The target is biotin--[biotin carboxyl-carrier protein] ligase from Eubacteriales, an enzyme that attaches biotin to a carrier protein.

Target sequence: MEKGIYNDLDKIEISQIEETLVTRSLGRRIIYYEQIDSTNTQAKRLVKEELVKGALHGALILAEEQLNGRGRLGRDWSSPKEGGIWMSFILNPKLPVSSCPMLTLVAAMAVNSAIRRVSGLASFIKWPNDIVVNGKKVCGILTEITTGRTATGDSVKTAGSTNEARSETASEQDKPDMVDINIILGIGINANRKEFPSELYAKATSLSLEKGVELNRSCLIAEICNSLEKYYEEFVRQGDLAELKAEYEEYLINKGKQVLVLKEEEEYPAIALGINEQGALLIETKEHGVETIVSGEVSVRGVLGYV

Starting minibinder, 69 residues: MKVEFLKMFFIGYDVTKFEKLDEYINDNGDTVEKYEVKGSYEGDKMNFIVWSYTTKDGKDYLKVEEVEE

The predicted pose of the binder on its target:
Amino acid sequence: MEKGIYNDLDKIEISQIEETLVTRSLGRRIIYYEQIDSTNTQAKRLVKEELVKGALHGALILAEEQLNGRGRLGRDWSSPKEGGIWMSFILNPKLPVSSCPMLTLVAAMAVNSAIRRVSGLASFIKWPNDIVVNGKKVCGILTEITTGRTATGDSVKTAGSTNEARSETASEQDKPDMVDINIILGIGINANRKEFPSELYAKATSLSLEKGVELNRSCLIAEICNSLEKYYEEFVRQGDLAELKAEYEEYLINKGKQVLVLKEEEEYPAIALGINEQGALLIETKEHGVETIVSGEVSVRGVLGYV
Amino acid sequence: MKVEFLKMFFIGYDVTKFEKLDEYINDNGDTVEKYEVKGSYEGDKMNFIVWSYTTKDGKDYLKVEEVEE
Repeated sequence: MEKGIYNDLDKIEISQIEETLVTRSLGRRIIYYEQIDSTNTQAKRLVKEELVKGALHGALILAEEQLNGRGRLGRDWSSPKEGGIWMSFILNPKLPVSSCPMLTLVAAMAVNSAIRRVSGLASFIKWPNDIVVNGKKVCGILTEITTGRTATGDSVKTAGSTNEARSETASEQDKPDMVDINIILGIGINANRKEFPSELYAKATSLSLEKGVELNRSCLIAEICNSLEKYYEEFVRQGDLAELKAEYEEYLINKGKQVLVLKEEEEYPAIALGINEQGALLIETKEHGVETIVSGEVSVRGVLGYV
Repeated sequence: MKVEFLKMFFIGYDVTKFEKLDEYINDNGDTVEKYEVKGSYEGDKMNFIVWSYTTKDGKDYLKVEEVEE
């Protein structure tokens, strides 16, 4: 009795997600795990095994618990009832590759909108990819790119011998213009988590701690799907963030505030001005005026801590 | 592809290395730039090799491989 029945009471309910969805594609195929190392990692495995390009577009990978490949604390330590949401979308966007990085900011707007709608909390975006409530992280978003045509990996890892044993036609099938780009959009939310290690109390919180009651995780997952499809379709239509920028900036907690720019072991203060049309952060310093910050070179943190 | 656009793929990472390893023309006439990218996300190290292709007719494509080092 205890093992089977009470697990259902604590679980994400796929039927409730499906009943709440209004999407055409996103979330219509759900792959659920009780435990997995990472939903992003599992999504990448699925794409690498895919035989038909784009067949997984809109698929949602959900996990009740992520174990993380770092040999993190066993279930006895990490609390098996964390009440988080660990989800990954597989997206096959019909966009120029140079536009795909902006999907992280699109996802941030979508998740922030869903959190506000379901919880009523005043959530904000910390550039580029975090959602915060009362200055503390409730959600992180991580996008990854994978090229699904090399799912077996064996041909790539033995390039010297494989190229010699196989025709050059196999090498041409790996060309990027013949291979669709797959985006793995990972979303982790502290939905109903009640406890954090003491070193995280200044940096992280949960939706339930801030609201004072538990949220319906299935409802929130469904609303994330609904919101994401709306923002995704608008973004795909535009091809950049030009018409979405004002909305992103409306919820951008960094805008108009002093931030610390972390570059090459140095920290320097700047004022965050907003984003450009590609989603890079615009900052102003005393010494160099307005500069553009992109993720590949710097990190941005709040002056007094997380925000 | 311009390097600044390429770096945007790693938005949200704490990147510690972004280095061009090679540049060449492949058998199809594409310009290929190969990069090593080392970074982390929330303490988890993630390292990549990235190939940035520009075709003869000006289209850009990527190949990304996560590596263990």

The target's site combines nonpolar surface around V97, P101, L142 and V294 with charged residues such as K137, E144 and E297. All structures and outcomes here are computed predictions, not measurements. Each step mutates the template, meaning the best binder so far.

## Step 1: M8->Y

Binder M8, in the helix, nestles among target P101, G279, A280 and V294. Does M8->Y sacrifice predicted binding strength?

Result: Yes, predicted strength falls, so M8 stays. No reliable pose emerges, but a rigid ring may fit poorly where flexible methionine can adapt.

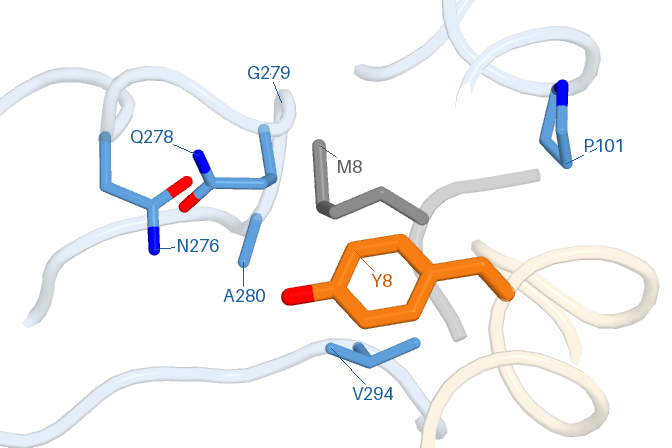
M8->Y near target P101, A280 and V294, with the old side chain gray, the new orange and target residues blue. Each close-up shows one of several predicted models, with close polar atoms joined by dashes; the discussion ignores those that don't recur across predictions.

## Step 2: D14->S + N28->D

Binder strand residue D14 has no lasting partner, while loop residue N28 touches target K175. Should D14->S + N28->D bind worse than the template?

Result: Yes, far worse in the prediction, and both are dropped. The variant cannot be placed confidently, and the old contacts do not explain the loss.

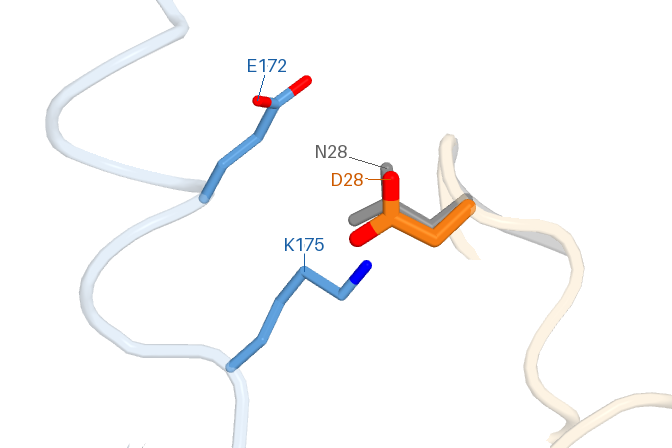
N28->D overlaid on the template's pose, near target E172 and K175.

## Step 3: F5->T

Binder helix residue F5 rests against target Q278. Is F5->T deleterious to predicted binding?

Result: No, it is predicted to be highly advantageous and joins the template. T5 meets target S98, while binder Y61 leaves target D177. The smaller side chain may let the helix settle more comfortably.

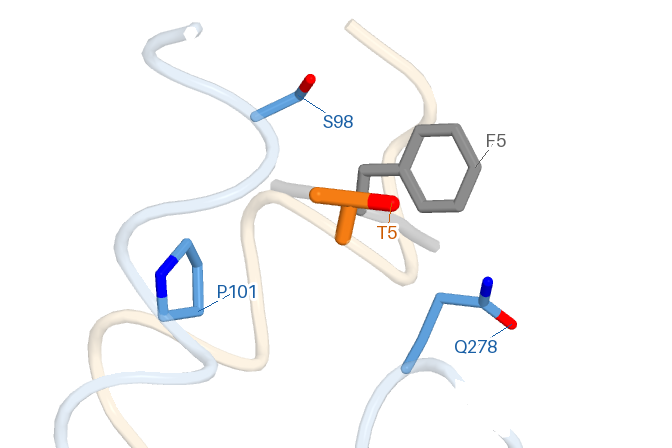
F5->T beside target S98, P101 and Q278.

## Step 4: I11->A + E42->D

In the binder's loops, I11 contacts target T104, P128 and S295, and E42 forms a salt bridge with target K137. Does I11->A + E42->D tighten or loosen the modelled complex?

Result: The modelled complex loosens greatly, and the template stands. The pose is uncertain. Shortening could cost either nonpolar packing or the reach needed for the salt bridge.

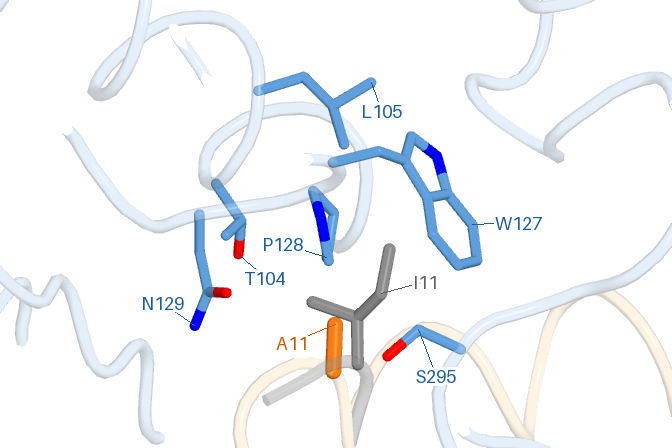
I11->A beside target T104, W127, P128 and S295.

## Step 5: Y41->W + E42->W

Binder Y41, on the second strand, lies against target L142, while E42 pairs with target K137. With Y41->W + E42->W, would the binder hold on more firmly?

Result: No, the predicted hold is weaker, so neither is kept. In a shifted pose, W41 touches target G140, I141 and L142, and W42 touches target K137 and G140. The added bulk may not repay the lost salt bridge.

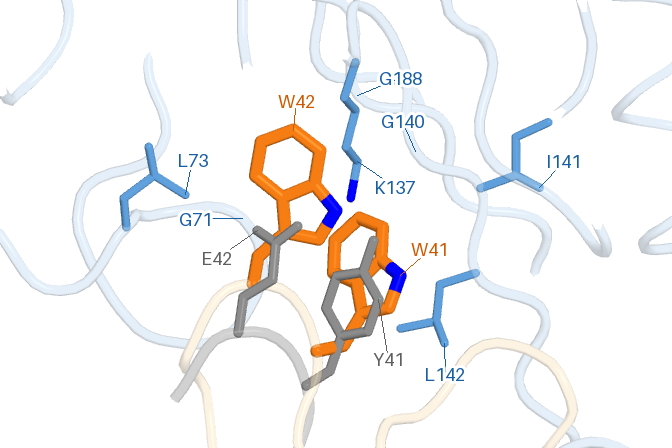
Y41->W + E42->W near target K137, G140, I141 and L142.

## Step 6: F9->I + Y41->R

Binder helix residue F9 sits among target V97, C100, P101 and I145, and Y41 covers target L142. Is F9->I + Y41->R expected to bind less or more avidly than the template?

Result: Much less avidly, by prediction, and the pair is discarded. No dependable pose results. Isoleucine may fill the patch poorly, or charged arginine may suit a leucine neighbour badly.

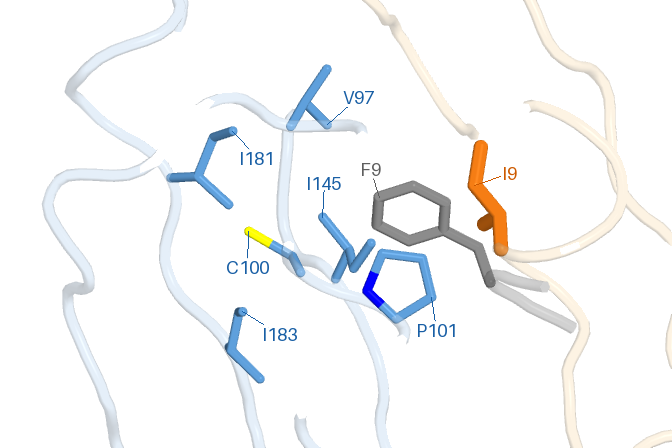
F9->I among target V97, C100, P101 and I145.

## Step 7: K7->F + D44->E

Binder helix residue K7 forms a salt bridge with target E297, and strand residue D44 touches target R70. Does K7->F + D44->E sacrifice predicted strength?

Result: Yes, predicted strength drops sharply, leaving the template unchanged. The binder's placement is doubtful. Losing lysine's charge is a plausible cause, though the longer acid could contribute.

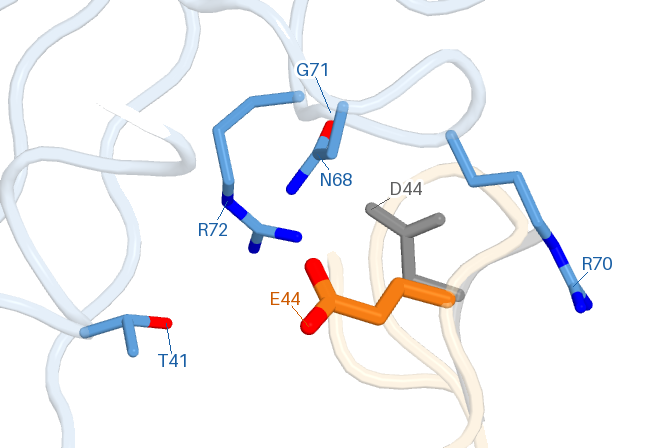
D44->E overlaid on the template's pose, near target N68 and R70.

## Step 8: D60->Y + L62->S

On the binder's fourth strand, D60 grazes target V97 and S98, and L62 leans on that same valine. Should D60->Y + L62->S bind worse than the template?

Result: Yes, it is predicted to bind much worse and is set aside. No trustworthy pose is available, but small, polar serine probably cannot replace leucine's nonpolar contact, and tyrosine might crowd the site.

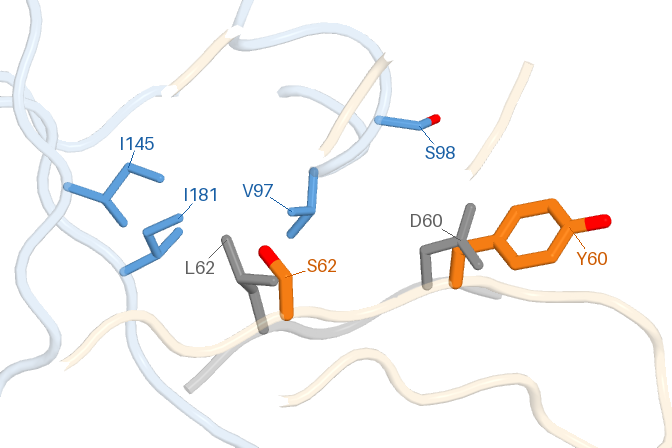
D60->Y + L62->S overlaid on the template's pose, near target V97 and S98.

## Step 9: F48->Y + Y61->Q

On the binder's strands, F48 only brushes target E144, and Y61 contacts target M178. Is F48->Y + Y61->Q deleterious to modelled binding?

Result: No, modelled binding improves, and both enter the template. The pose shifts, with Y48 hydrogen-bonding to target E144 and Q61 skimming target V97, D177 and V179. Binder K7 adds packing against target E297, while binder M46 leaves target L142 and E144. The new hydroxyl may explain the gain, though neither mutation is tested alone.

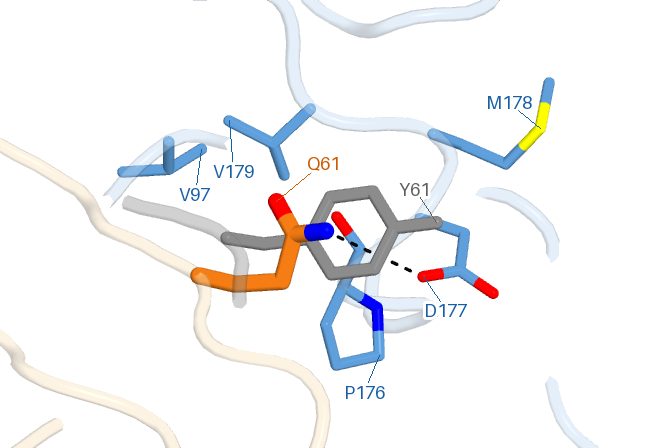
Y61->Q near target V97, D177, M178 and V179.

## Step 10: G12->S + Y13->M

In the loop after the binder's helix, G12 scarcely reaches target N129, and Y13 rests on target L142. Does G12->S + Y13->M tighten or loosen the modelled complex?

Result: The modelled complex tightens, and both are carried forward. S12 sits against target N129 and L142, hydrogen-bonding through its backbone to N129 and also bonding to the backbone of target T143. M13 keeps the L142 contact. As the pose shifts, binder V15 reaches target E297, and binder Y41 gains packing and a hydrogen bond to the backbone at target I141. These added bonds probably help, but the credit cannot be divided.

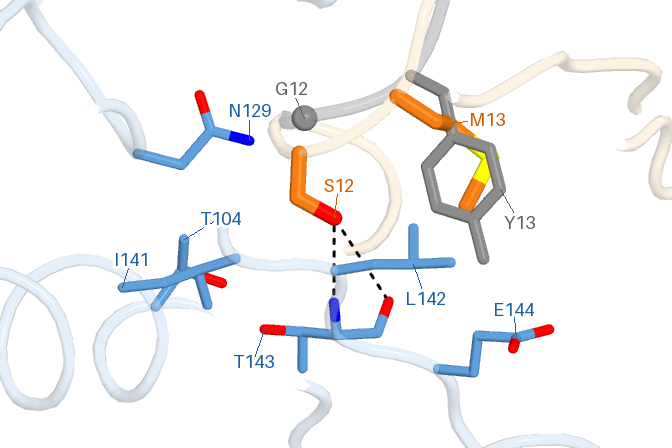
G12->S + Y13->M beside target N129, L142 and T143.

## Step 11: D60->V + L62->Q

Binder D60 still lightly touches target V97 and S98, with binder L62 against V97. Would D60->V + L62->Q give a firmer hold?

Result: No, the predicted hold is far weaker, and the template stays. In a different pose, V60 meets target K94, L95 and P96, while Q62 touches target I181 and shares a backbone hydrogen bond with target V179. As in step 8, losing leucine may matter, but position 60 changes both times.

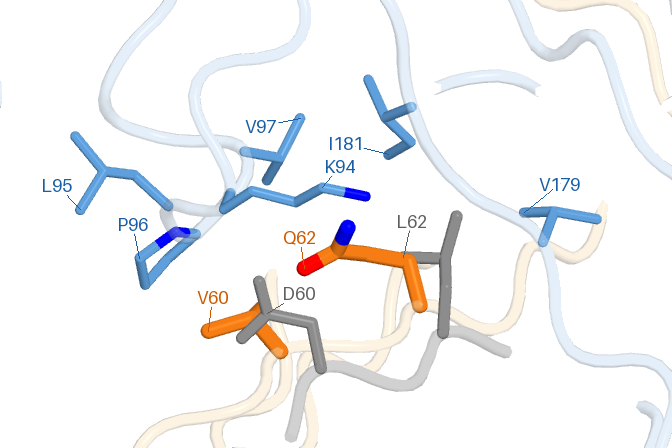
D60->V + L62->Q near target P96, V97, V179 and I181, with the template overlaid on the new pose.

## Step 12: Y53->R

Binder Y53, on the third strand, makes no consistent contact with the target. Should Y53->R bind less or more avidly?

Result: Predicted binding is far less avid, so Y53 remains. R53 also lacks a steady partner, yet the pose shifts, and binder M13, V15 and Y41 lose packing against target L142, E297 and I141, respectively. Arginine may disturb the binder's own fold.

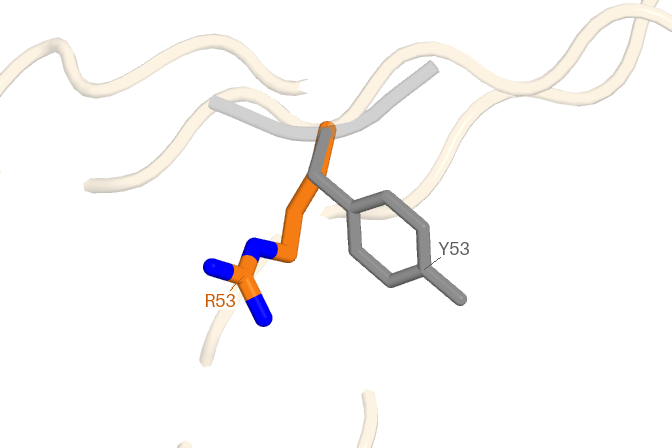
Y53->R with the template overlaid on the new pose and no target residue close enough to draw.

## Step 13: F9->M + E66->I

Binder F9 contacts target V97, C100, P101 and I145. Binder strand residue E66 forms a salt bridge with target K44 but lies near the like-charged target E144. Does F9->M + E66->I sacrifice predicted strength?

Result: No, predicted strength is roughly preserved, and the template is retained. M9 keeps phenylalanine's partners except C100, I66 touches target K44 and T146, and binder M1 gains target V97. Methionine seems an adequate substitute, and losing both attraction and repulsion at position 66 may balance out.

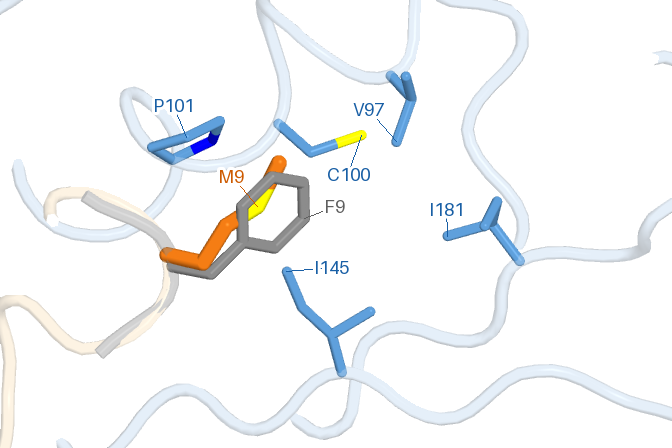
F9->M among target V97, C100, P101 and I145.

## Step 14: Y53->F

Binder Y53 has no regular partner on the target. Should Y53->F bind worse than the template?

Result: No, predicted binding is about the same, and tyrosine stays. F53 likewise makes no lasting contact, though binder E4 now touches target V294. Together with step 12, this suggests the ring matters more than its hydroxyl.

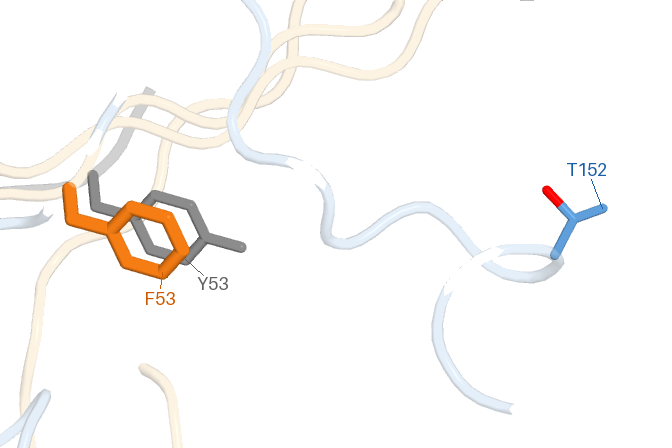
Y53->F with target T152.

## Step 15: M8->I + K63->V

Binder M8 fits against target P101, G279, A280 and V294, while strand residue K63 just grazes target T147. Is M8->I + K63->V deleterious to predicted binding?

Result: Yes, it is predicted to be severely deleterious and is rejected. The pose is unresolved. Branched isoleucine, like tyrosine earlier, may not fit methionine's space, although K63->V could share the blame.

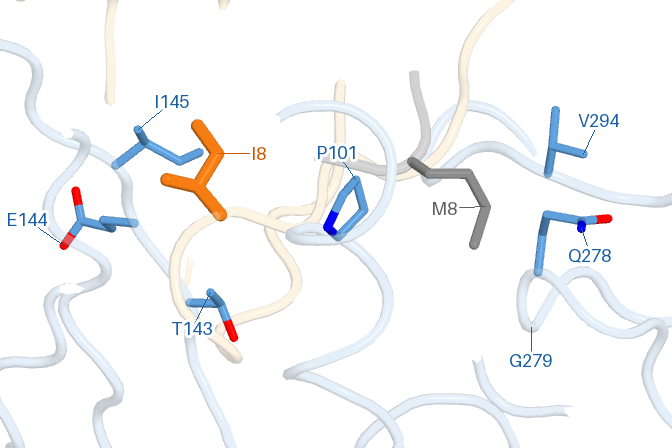
M8->I overlaid on the template's pose, near target P101, G279 and V294.

## What the target wants

The best design carries F5->T + G12->S + Y13->M + F48->Y + Y61->Q and is predicted to bind far better than the start.

Final sequence: MKVETLKMFFISMDVTKFEKLDEYINDNGDTVEKYEVKGSYEGDKMNYIVWSYTTKDGKDQLKVEEVEE

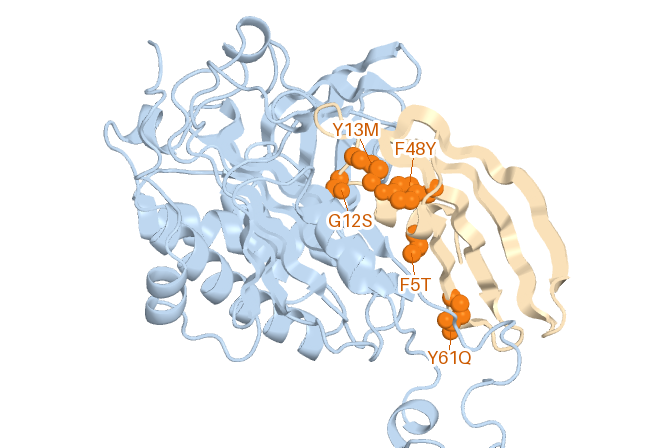
The final complex, with the target pale blue, the binder pale orange and side chains that differ from the start as orange spheres.

The predictions favor a binder helix with small threonine at 5, flexible methionine at 8, and phenylalanine or perhaps methionine at 9, set against the target's surface around S98 and P101. Binder I11, M13, Y41 and L62 extend the nonpolar packing.

Around these, the favored design places hydrogen-bonding S12 at target N129 and T143, and Y48 at target E144. It also keeps salt bridges from binder K7 and E42 to target E297 and K137. Most of these preferences are inferred from paired mutations.

The predictions disfavor aromatic bulk at binder positions 5 and 8 and, less certainly, shrinking I11, making L62 polar, or replacing K7 or E42. They also favor an aromatic ring over arginine at 53, even though that position lies outside the interface.